Researcher: The target is a methyl-accepting chemotaxis protein from Gammaproteobacteria.

Target sequence: MTERIKRAQAVSEAANIAQTISQETTRFAETGSELLAASVAISSAISEQVSRTSGLIGQLNEQSKSIEAIVSTISSIAEQTNLLALNAAIEAARAGDQGRGFAVVADEVRQLAARTSLSTGEIASVVQKNRELTAQITGNINEVATSAQRGKEQIGEVSGVMAQIEQGAINVTETVSNLAIGS

Starting minibinder: PRPPYRPTFRTPRRRFRNPQFRRLFGEIAEARLALYEAFLEFWAERGDEEGLEELLEDTEDFLELVEDFGGSEELIEGYEEAIERIEEALA

Structure prediction before any mutation:
Amino acid sequence: MTERIKRAQAVSEAANIAQTISQETTRFAETGSELLAASVAISSAISEQVSRTSGLIGQLNEQSKSIEAIVSTISSIAEQTNLLALNAAIEAARAGDQGRGFAVVADEVRQLAARTSLSTGEIASVVQKNRELTAQITGNINEVATSAQRGKEQIGEVSGVMAQIEQGAINVTETVSNLAIGS
Amino acid sequence: PRPPYRPTFRTPRRRFRNPQFRRLFGEIAEARLALYEAFLEFWAERGDEEGLEELLEDTEDFLELVEDFGGSEELIEGYEEAIERIEEALA
């Protein structure tokens, strides 16, 4: 057996191995591209959920503003009612015995107005806590949005790399096929 | 069968959809009506026309708030009745 025949067989065996590796590489690149496409769909779903959550946060903020306005109005009404009751108590005192029934009504109304003011104060505190929590959630959802966008950008970069790998493997397969004709 | 649907001239504002706020406003508005009725009796008995005129204006102004915040029809009727009584005392 001549040295030329041994070299030709060695080249042919190397070409067959290279072709097998390149075909497997192409198959891995295709599978990788399919996984990346699924990952894009996941990132898009996350972005949609972020958008929906931001809308709900906006609605919650509007409700909190409405509650604060209502509570402020009821508190003002309670304060005005307290002052009316004070005026009634003063007039009742001036009337002496003739003002006794008037004084009873004035005192009862004043006590209710005071309790109303305390209740509205407690509600305002709860609403303020809710607004603070909502602001924190807004910050967190913005971080999620940033992370999802970064993930999308990385997927795009990896997709570009996968396309280059696939083309490289195709080029090797073609080169090796042309070599097999010479062999 | 369902009873006939009757239109209303006053629709509750959305600010009082929460039952707690509606109850709280209703309680203070009822107390305020009782105070207005007490003022009416006190000033009518004394013939204090200036007091009755101020009471009328104040009661009318507050009825507008009761209507705006969707007070019950019973509460609104109570205020309207008080206004009529004040007007009769001034006549």

All structures and binding outcomes here are computed predictions, not measurements.

What happens when the binder takes R15→Y in its N-terminal loop and F69→L in helix 2?

Modeller: Predicted affinity rises, making this candidate the current lead. R15 has no lasting contact, whereas the tyrosine lies against target S66 and I70. Leucine keeps the phenylalanine's contact with target T73, and binder Y36 now meets target L84. The tyrosine ring may help by covering nonpolar surface, but either change could be responsible.

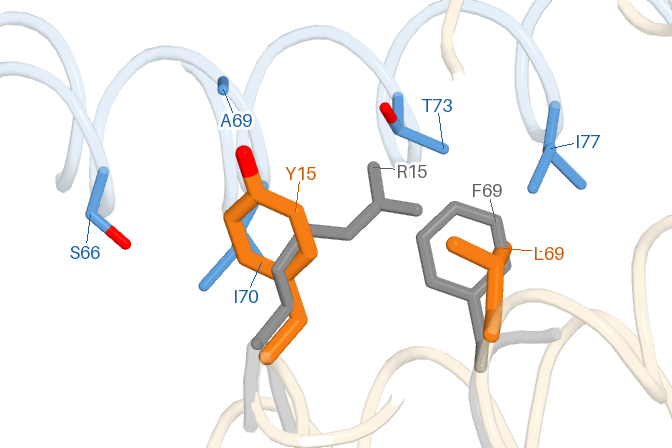
R15→Y and F69→L near target S66, I70 and T73, with old side chains gray, new ones orange and target residues blue. In every panel, a dashed line is a polar contact in that particular model; the discussion ignores those that don't recur across predictions.

Researcher: What about L35→I in helix 1?

Modeller: Predicted binding is essentially unchanged, so the current lead stays. Leucine sits against target L84, A85 and V109. Isoleucine keeps those and adds A88, V105 and A106. This hydrophobic patch seems to accept either isomer, and touching more residues brings no evident benefit.

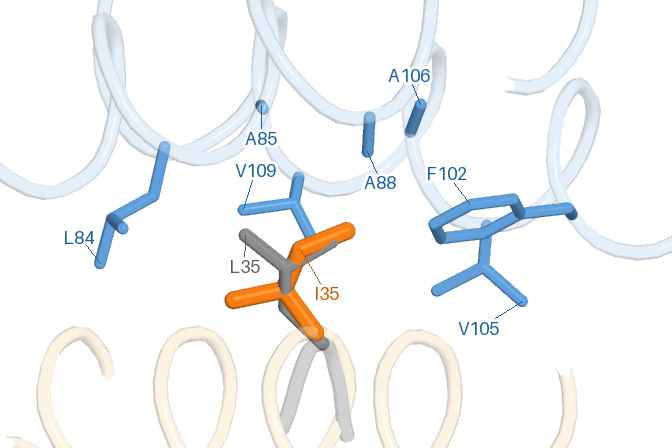
L35→I among target L84, A85, A88, V105, A106 and V109.

Researcher: And F9→H in the loop with F25→I in helix 1?

Modeller: The candidate comes out about level in the prediction and is not kept. F9 only grazes target T73, so histidine gives up little by losing touch. Position 25 trades target I77 for I74, and binder R32 settles against target T81. One hydrophobic contact may be standing in for another.

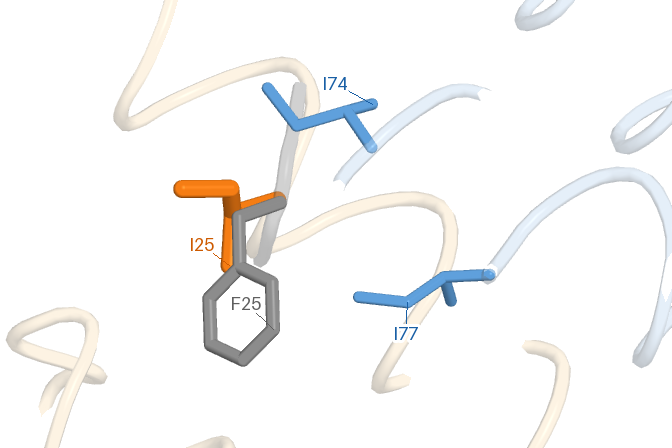
F25→I beside target I74 and I77.

Researcher: How do L24→E and I28→A, both in helix 1, fare?

Modeller: Predicted affinity holds roughly steady, and neither is carried forward. I28 nestles among target I77, A78, T81, L112, A113 and T116, while alanine just brushes I77 and T116. Binder A31 also loses target V109. However, glutamate firms up L24's faint contacts, resting on target I74 and hydrogen-bonding to S119, and binder T11 gains a hydrogen bond to target T73. Gains and losses may cancel.

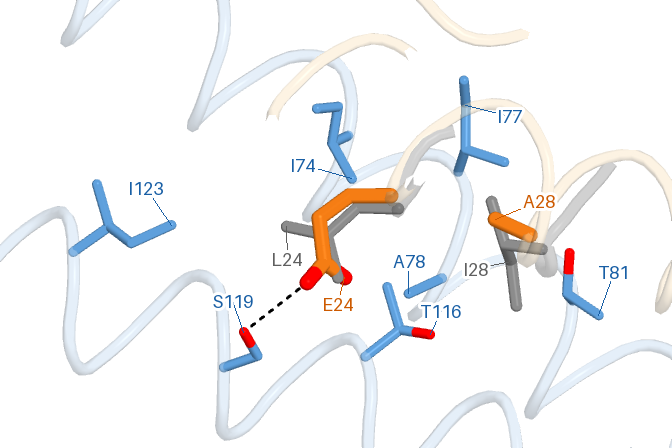
L24→E and I28→A near target I74, I77, T81, T116 and S119.

Researcher: What does Y5→T do in the loop?

Modeller: It makes no real difference to predicted binding, so Y5 stays. Both side chains merely skim target Q80, which suggests the ring contributes little to the interface.

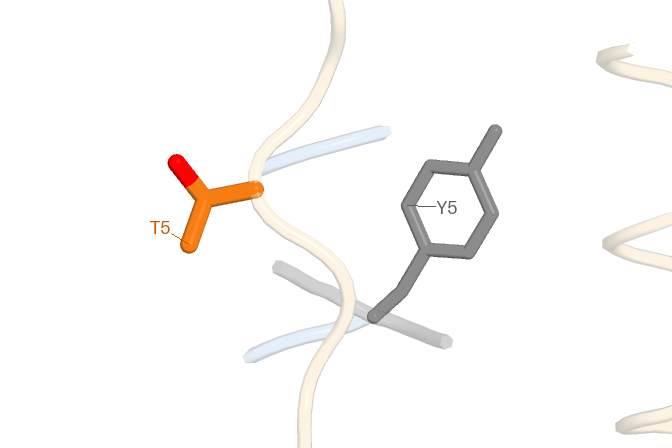
Y5→T, with the old binder laid onto the new pose and no target residue close enough to draw.

Researcher: Suppose R32→K in helix 1 comes with F62→I in helix 2?

Modeller: That candidate is predicted to bind far worse and is dropped. In the current lead, R32 hydrogen-bonds to target T81 and leans on L84, while F62 covers target I77. The candidate cannot be placed reliably, so its contacts are unknown. Lysine lacks arginine's broad hydrogen-bonding head, and isoleucine reaches less far than phenylalanine. Either could matter.

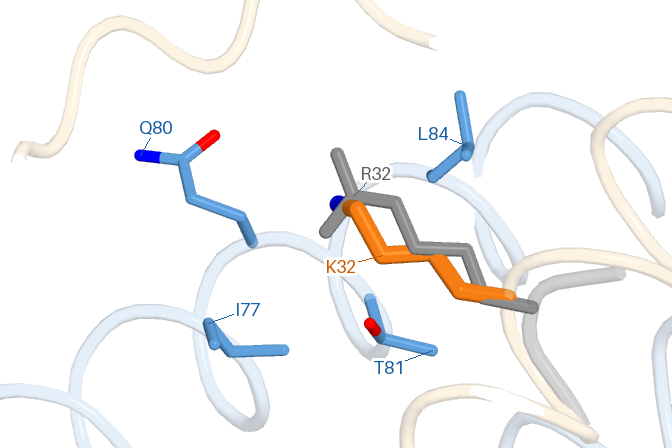
R32→K near target I77, Q80, T81 and L84.

Researcher: And P4→E in the loop with F39→L in helix 1?

Modeller: Predicted affinity falls, and the current lead stands. P4 hardly reaches target Q80, but F39 rests on target A88 and F102. No dependable bound arrangement emerges for the candidate. Losing the aromatic contact is a plausible cause, though replacing proline could also loosen the loop.

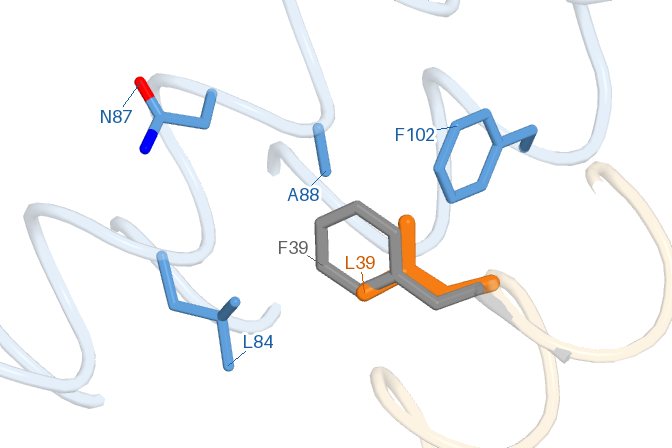
F39→L near target L84, N87, A88 and F102.

Researcher: What comes of F21→L in helix 1?

Modeller: Predicted binding is improved, and this becomes the current lead. Phenylalanine contacts target I67, I70, V71 and I123, and leucine exchanges I67 for I74. Further along, binder L24, F25 and R32 gain packing against target S119, I74 and T81, respectively. This lone change earns the credit, perhaps because a smaller hydrophobic side chain lets the helix seat more snugly.

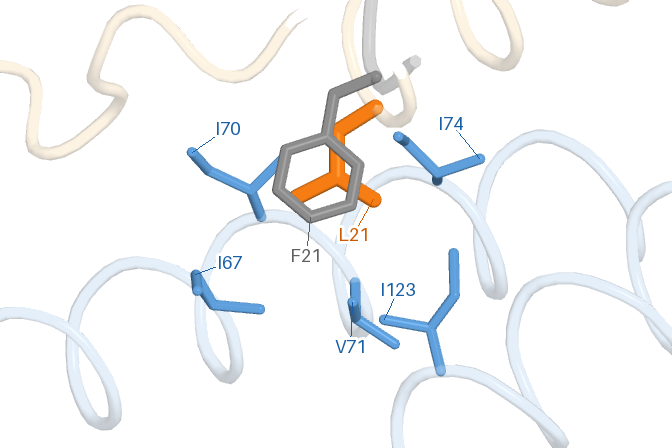
F21→L among target I67, I70, V71, I74 and I123.

Researcher: How about L35→I paired with L69→V in helix 2?

Modeller: The pair comes out behind in the prediction and is set aside. I35 keeps leucine's partners and adds target A88 and A106. Valine loses L69's light touch on target T73 and I77. Binder F39 gains target N87, while binder R32 loses its packing against target T81. Since L35→I alone is neutral in an earlier lead, suspicion falls on the shorter valine or the combination.

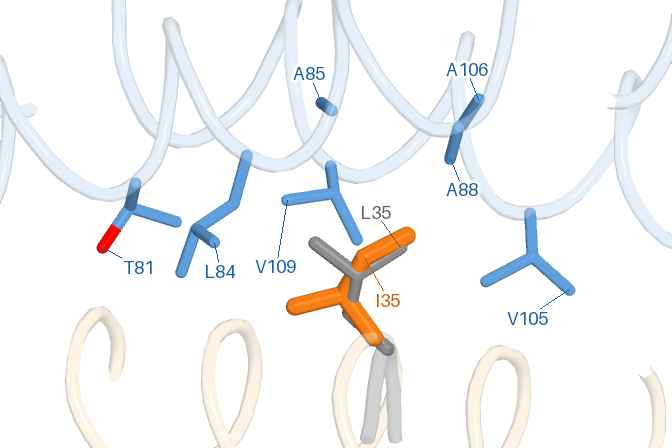
L35→I near target T81, L84, A85, A88, A106 and V109.

Researcher: What follows from Y15→R in the loop with F39→Y in helix 1?

Modeller: This candidate is predicted to bind better and takes over as the current lead. Y39 keeps the ring's contacts with target A88 and F102 and adds hydrogen bonds to the target backbone at L84 and A88, which its hydroxyl makes possible. The restored R15 only brushes target I70, where tyrosine sat firmly, but binder F16 picks up that contact. Binder R32 leaves target L84. The hydrogen bonds look useful, yet neither change is isolated.

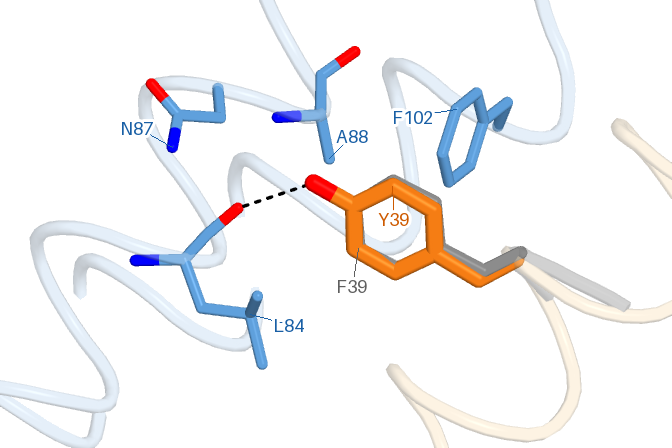
F39→Y beside target L84, N87, A88 and F102.

Researcher: And F16→V in the loop with L35→K in helix 1?

Modeller: By the model, the candidate is far less likely to bind, so it is discarded. F16 covers target I70 and I74, and L35 fits against target L84, A85 and V109. Their replacements yield no trustworthy complex. Burying a charge in that hydrophobic patch is probably costly, and valine may cover less surface than the ring.

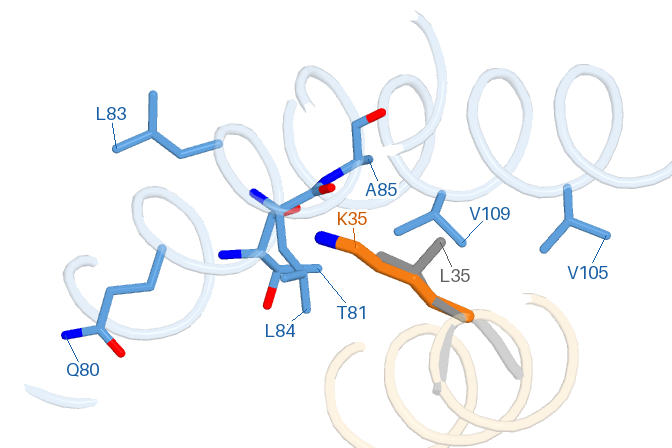
L35→K near target L84, A85 and V109, with the variant laid onto the earlier design's pose.

Researcher: What about R15→Y together with L21→M?

Modeller: Predicted binding is reduced, and neither is kept. Tyrosine turns the loop's glancing contact with target I70 into a full one. Methionine retains target I74 and I123 but swaps V71 for I70. These contacts do not clearly explain the decline, although a flexible methionine may fit less well than a branched leucine.

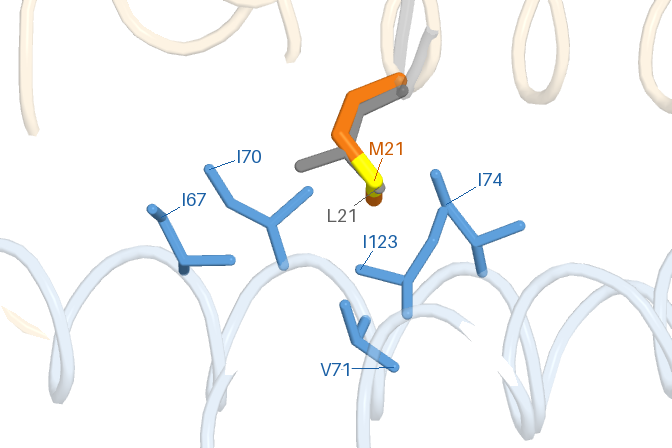
L21→M among target I67, I70, V71, I74 and I123.

Researcher: And R15→Y with L35→F?

Modeller: Predicted affinity falls sharply, leaving the current lead in place. Y15 reaches target S66 and I70, and F35 adds target A88 and F102 to leucine's partners. But binder A31 loses target V109, binder R32 loses its packing against target T81, and binder Y39 loses its hydrogen bond to target L84. The bulky ring at 35 may be wedging its neighbours away, though the tyrosine could share the blame.

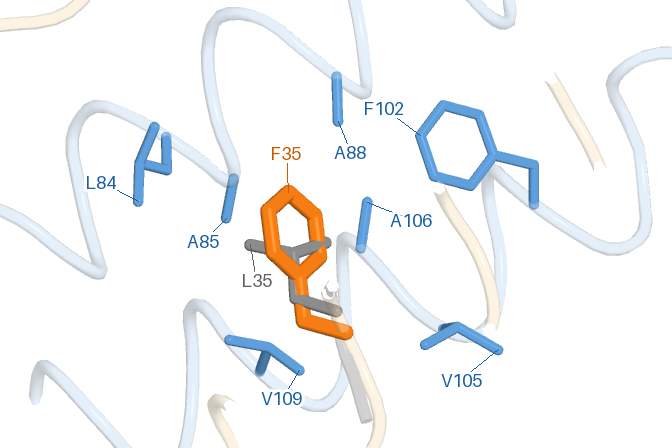
L35→F among target L84, A85, A88, F102 and V109.

Researcher: How does A38→F in helix 1 do?

Modeller: It comes out far behind in the prediction, so alanine stays. A38 tucks against target F102 and V105, whereas phenylalanine touches only F102. Binder I28, A31 and R32 lose packing against target T116, L112 and T81, respectively, though R32 regains target L84. There seems to be room for a methyl group here, while a ring disturbs the fit well along the helix.

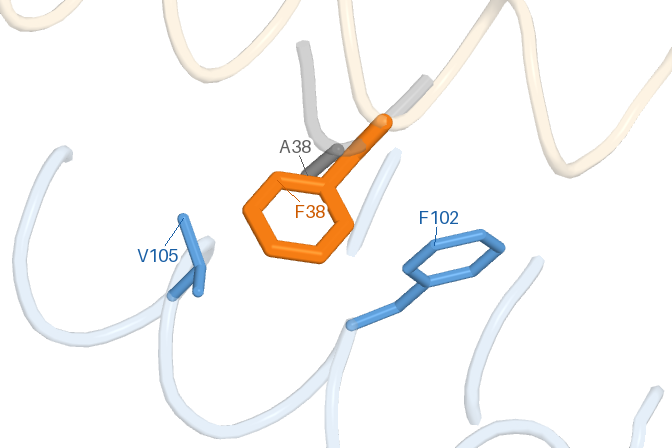
A38→F beside target F102 and V105.

Researcher: What about F42→I, a turn further along?

Modeller: The candidate is predicted to bind worse and is not adopted. F42 spans target E91, A95 and F102, but isoleucine reaches only F102. Binder A38 loses target V105, and binder R32 no longer presses against target T81. A new salt bridge between binder R46 and target E91 apparently cannot make up for the ring's broad coverage.

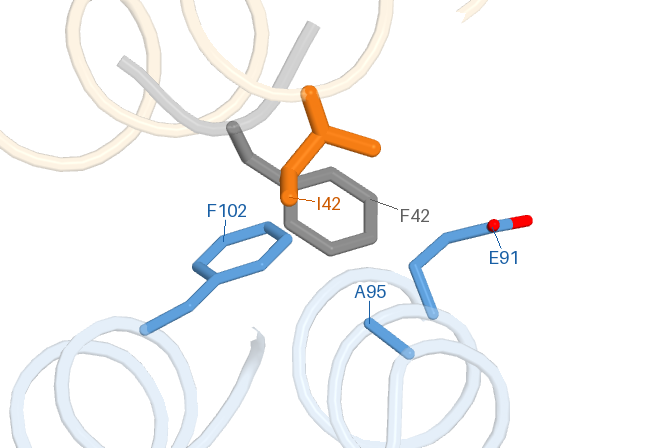
F42→I near target E91, A95 and F102.

Researcher: And R17→E in the loop with Q20→H in helix 1?

Modeller: Binding is less likely, by the model, and the current lead remains. Glutamate loses R17's faint contact with target Q63, and histidine only skims target I123, where Q20 rests. Binder W43 gains target E91, while binder R32 again loses its packing against target T81. Either the charge reversal or the poorer fit at 20 could be responsible.

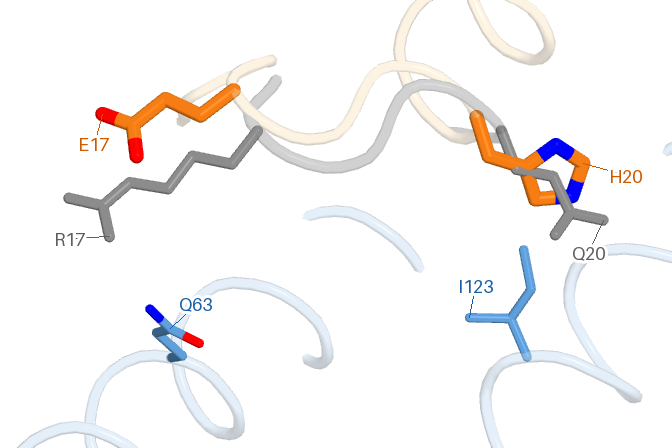
R17→E and Q20→H near target Q63 and I123.

Researcher: What happens with Y39→F in helix 1 and G51→A in helix 2?

Modeller: Predicted binding is about the same, so neither is taken up. Position 51 has no stable target contact either way. F39 keeps target A88 and F102 but gives up the backbone hydrogen bonds, and binder R32 regains target L84. Unless alanine compensates by stabilising its helix, the hydroxyl adds little, which cautions against crediting it for the earlier gain.

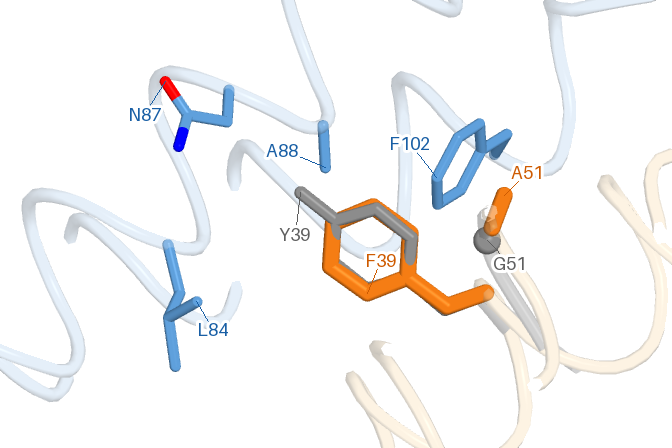
Y39→F and G51→A, shown with target L84, N87, A88 and F102.

Researcher: How about I28→L with Y39→H, both in helix 1?

Modeller: Predicted binding is greatly reduced, and the candidate is dropped. L28 keeps target I77, A78, T81 and A113 but loses T116. Histidine retains only target F102, giving up A88 and the backbone hydrogen bonds, and binder R32 loses its packing against target T81. Since phenylalanine manages without those bonds, histidine's smaller, more polar ring is a likelier problem, although leucine's different branching may also contribute.

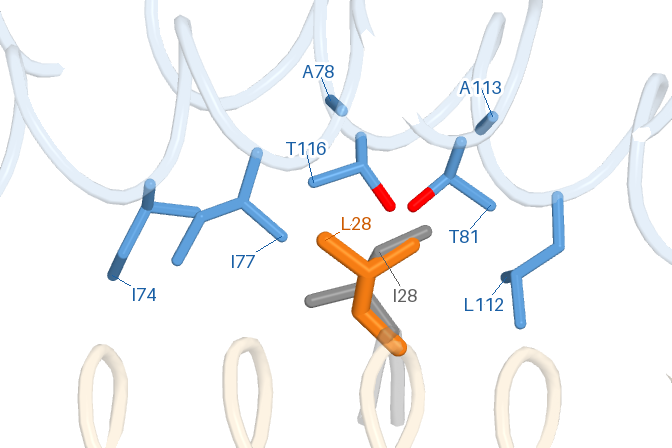
I28→L among target I77, A78, T81, A113 and T116.

Researcher: Which design is best overall?

Modeller: The one carrying F21→L, F39→Y and F69→L, with position 15 back at arginine. It is predicted to bind far better than the start, and its interface is modelled with confidence.

Final sequence: PRPPYRPTFRTPRRRFRNPQLRRLFGEIAEARLALYEAYLEFWAERGDEEGLEELLEDTEDFLELVEDLGGSEELIEGYEEAIERIEEALA

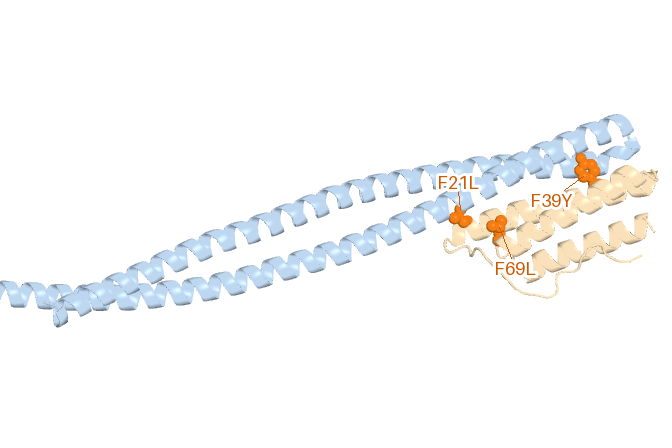
The whole final complex, with the target pale blue, the binder pale orange and the side chains from F21→L, F39→Y and F69→L as orange spheres.

Researcher: So what does this target want from a binder?

Modeller: The predictions favor a long, mostly hydrophobic helix face fitted to the target's helices. Binder L21, F25, I28, A31, L35, A38, Y39 and F42 carry it, with R32 hydrogen-bonding to target T81. Binder F16, Q20 and L24 support one end, and F62 and L65 cover target I77.

Side-chain size appears to matter throughout. Single changes favor leucine over phenylalanine at 21, alanine over phenylalanine at 38 and phenylalanine over isoleucine at 42, and they allow leucine or isoleucine at 35. Paired changes suggest, less firmly, tyrosine or phenylalanine at 39 and keeping F16, R32, F62 and L69. The predictions argue against bulk at 38, smaller side chains at 42 and probably 39, and, with the same caution, a charge or a ring at 35. Extra contacts at one position seem to be worth little if the rest of the helix loses its fit.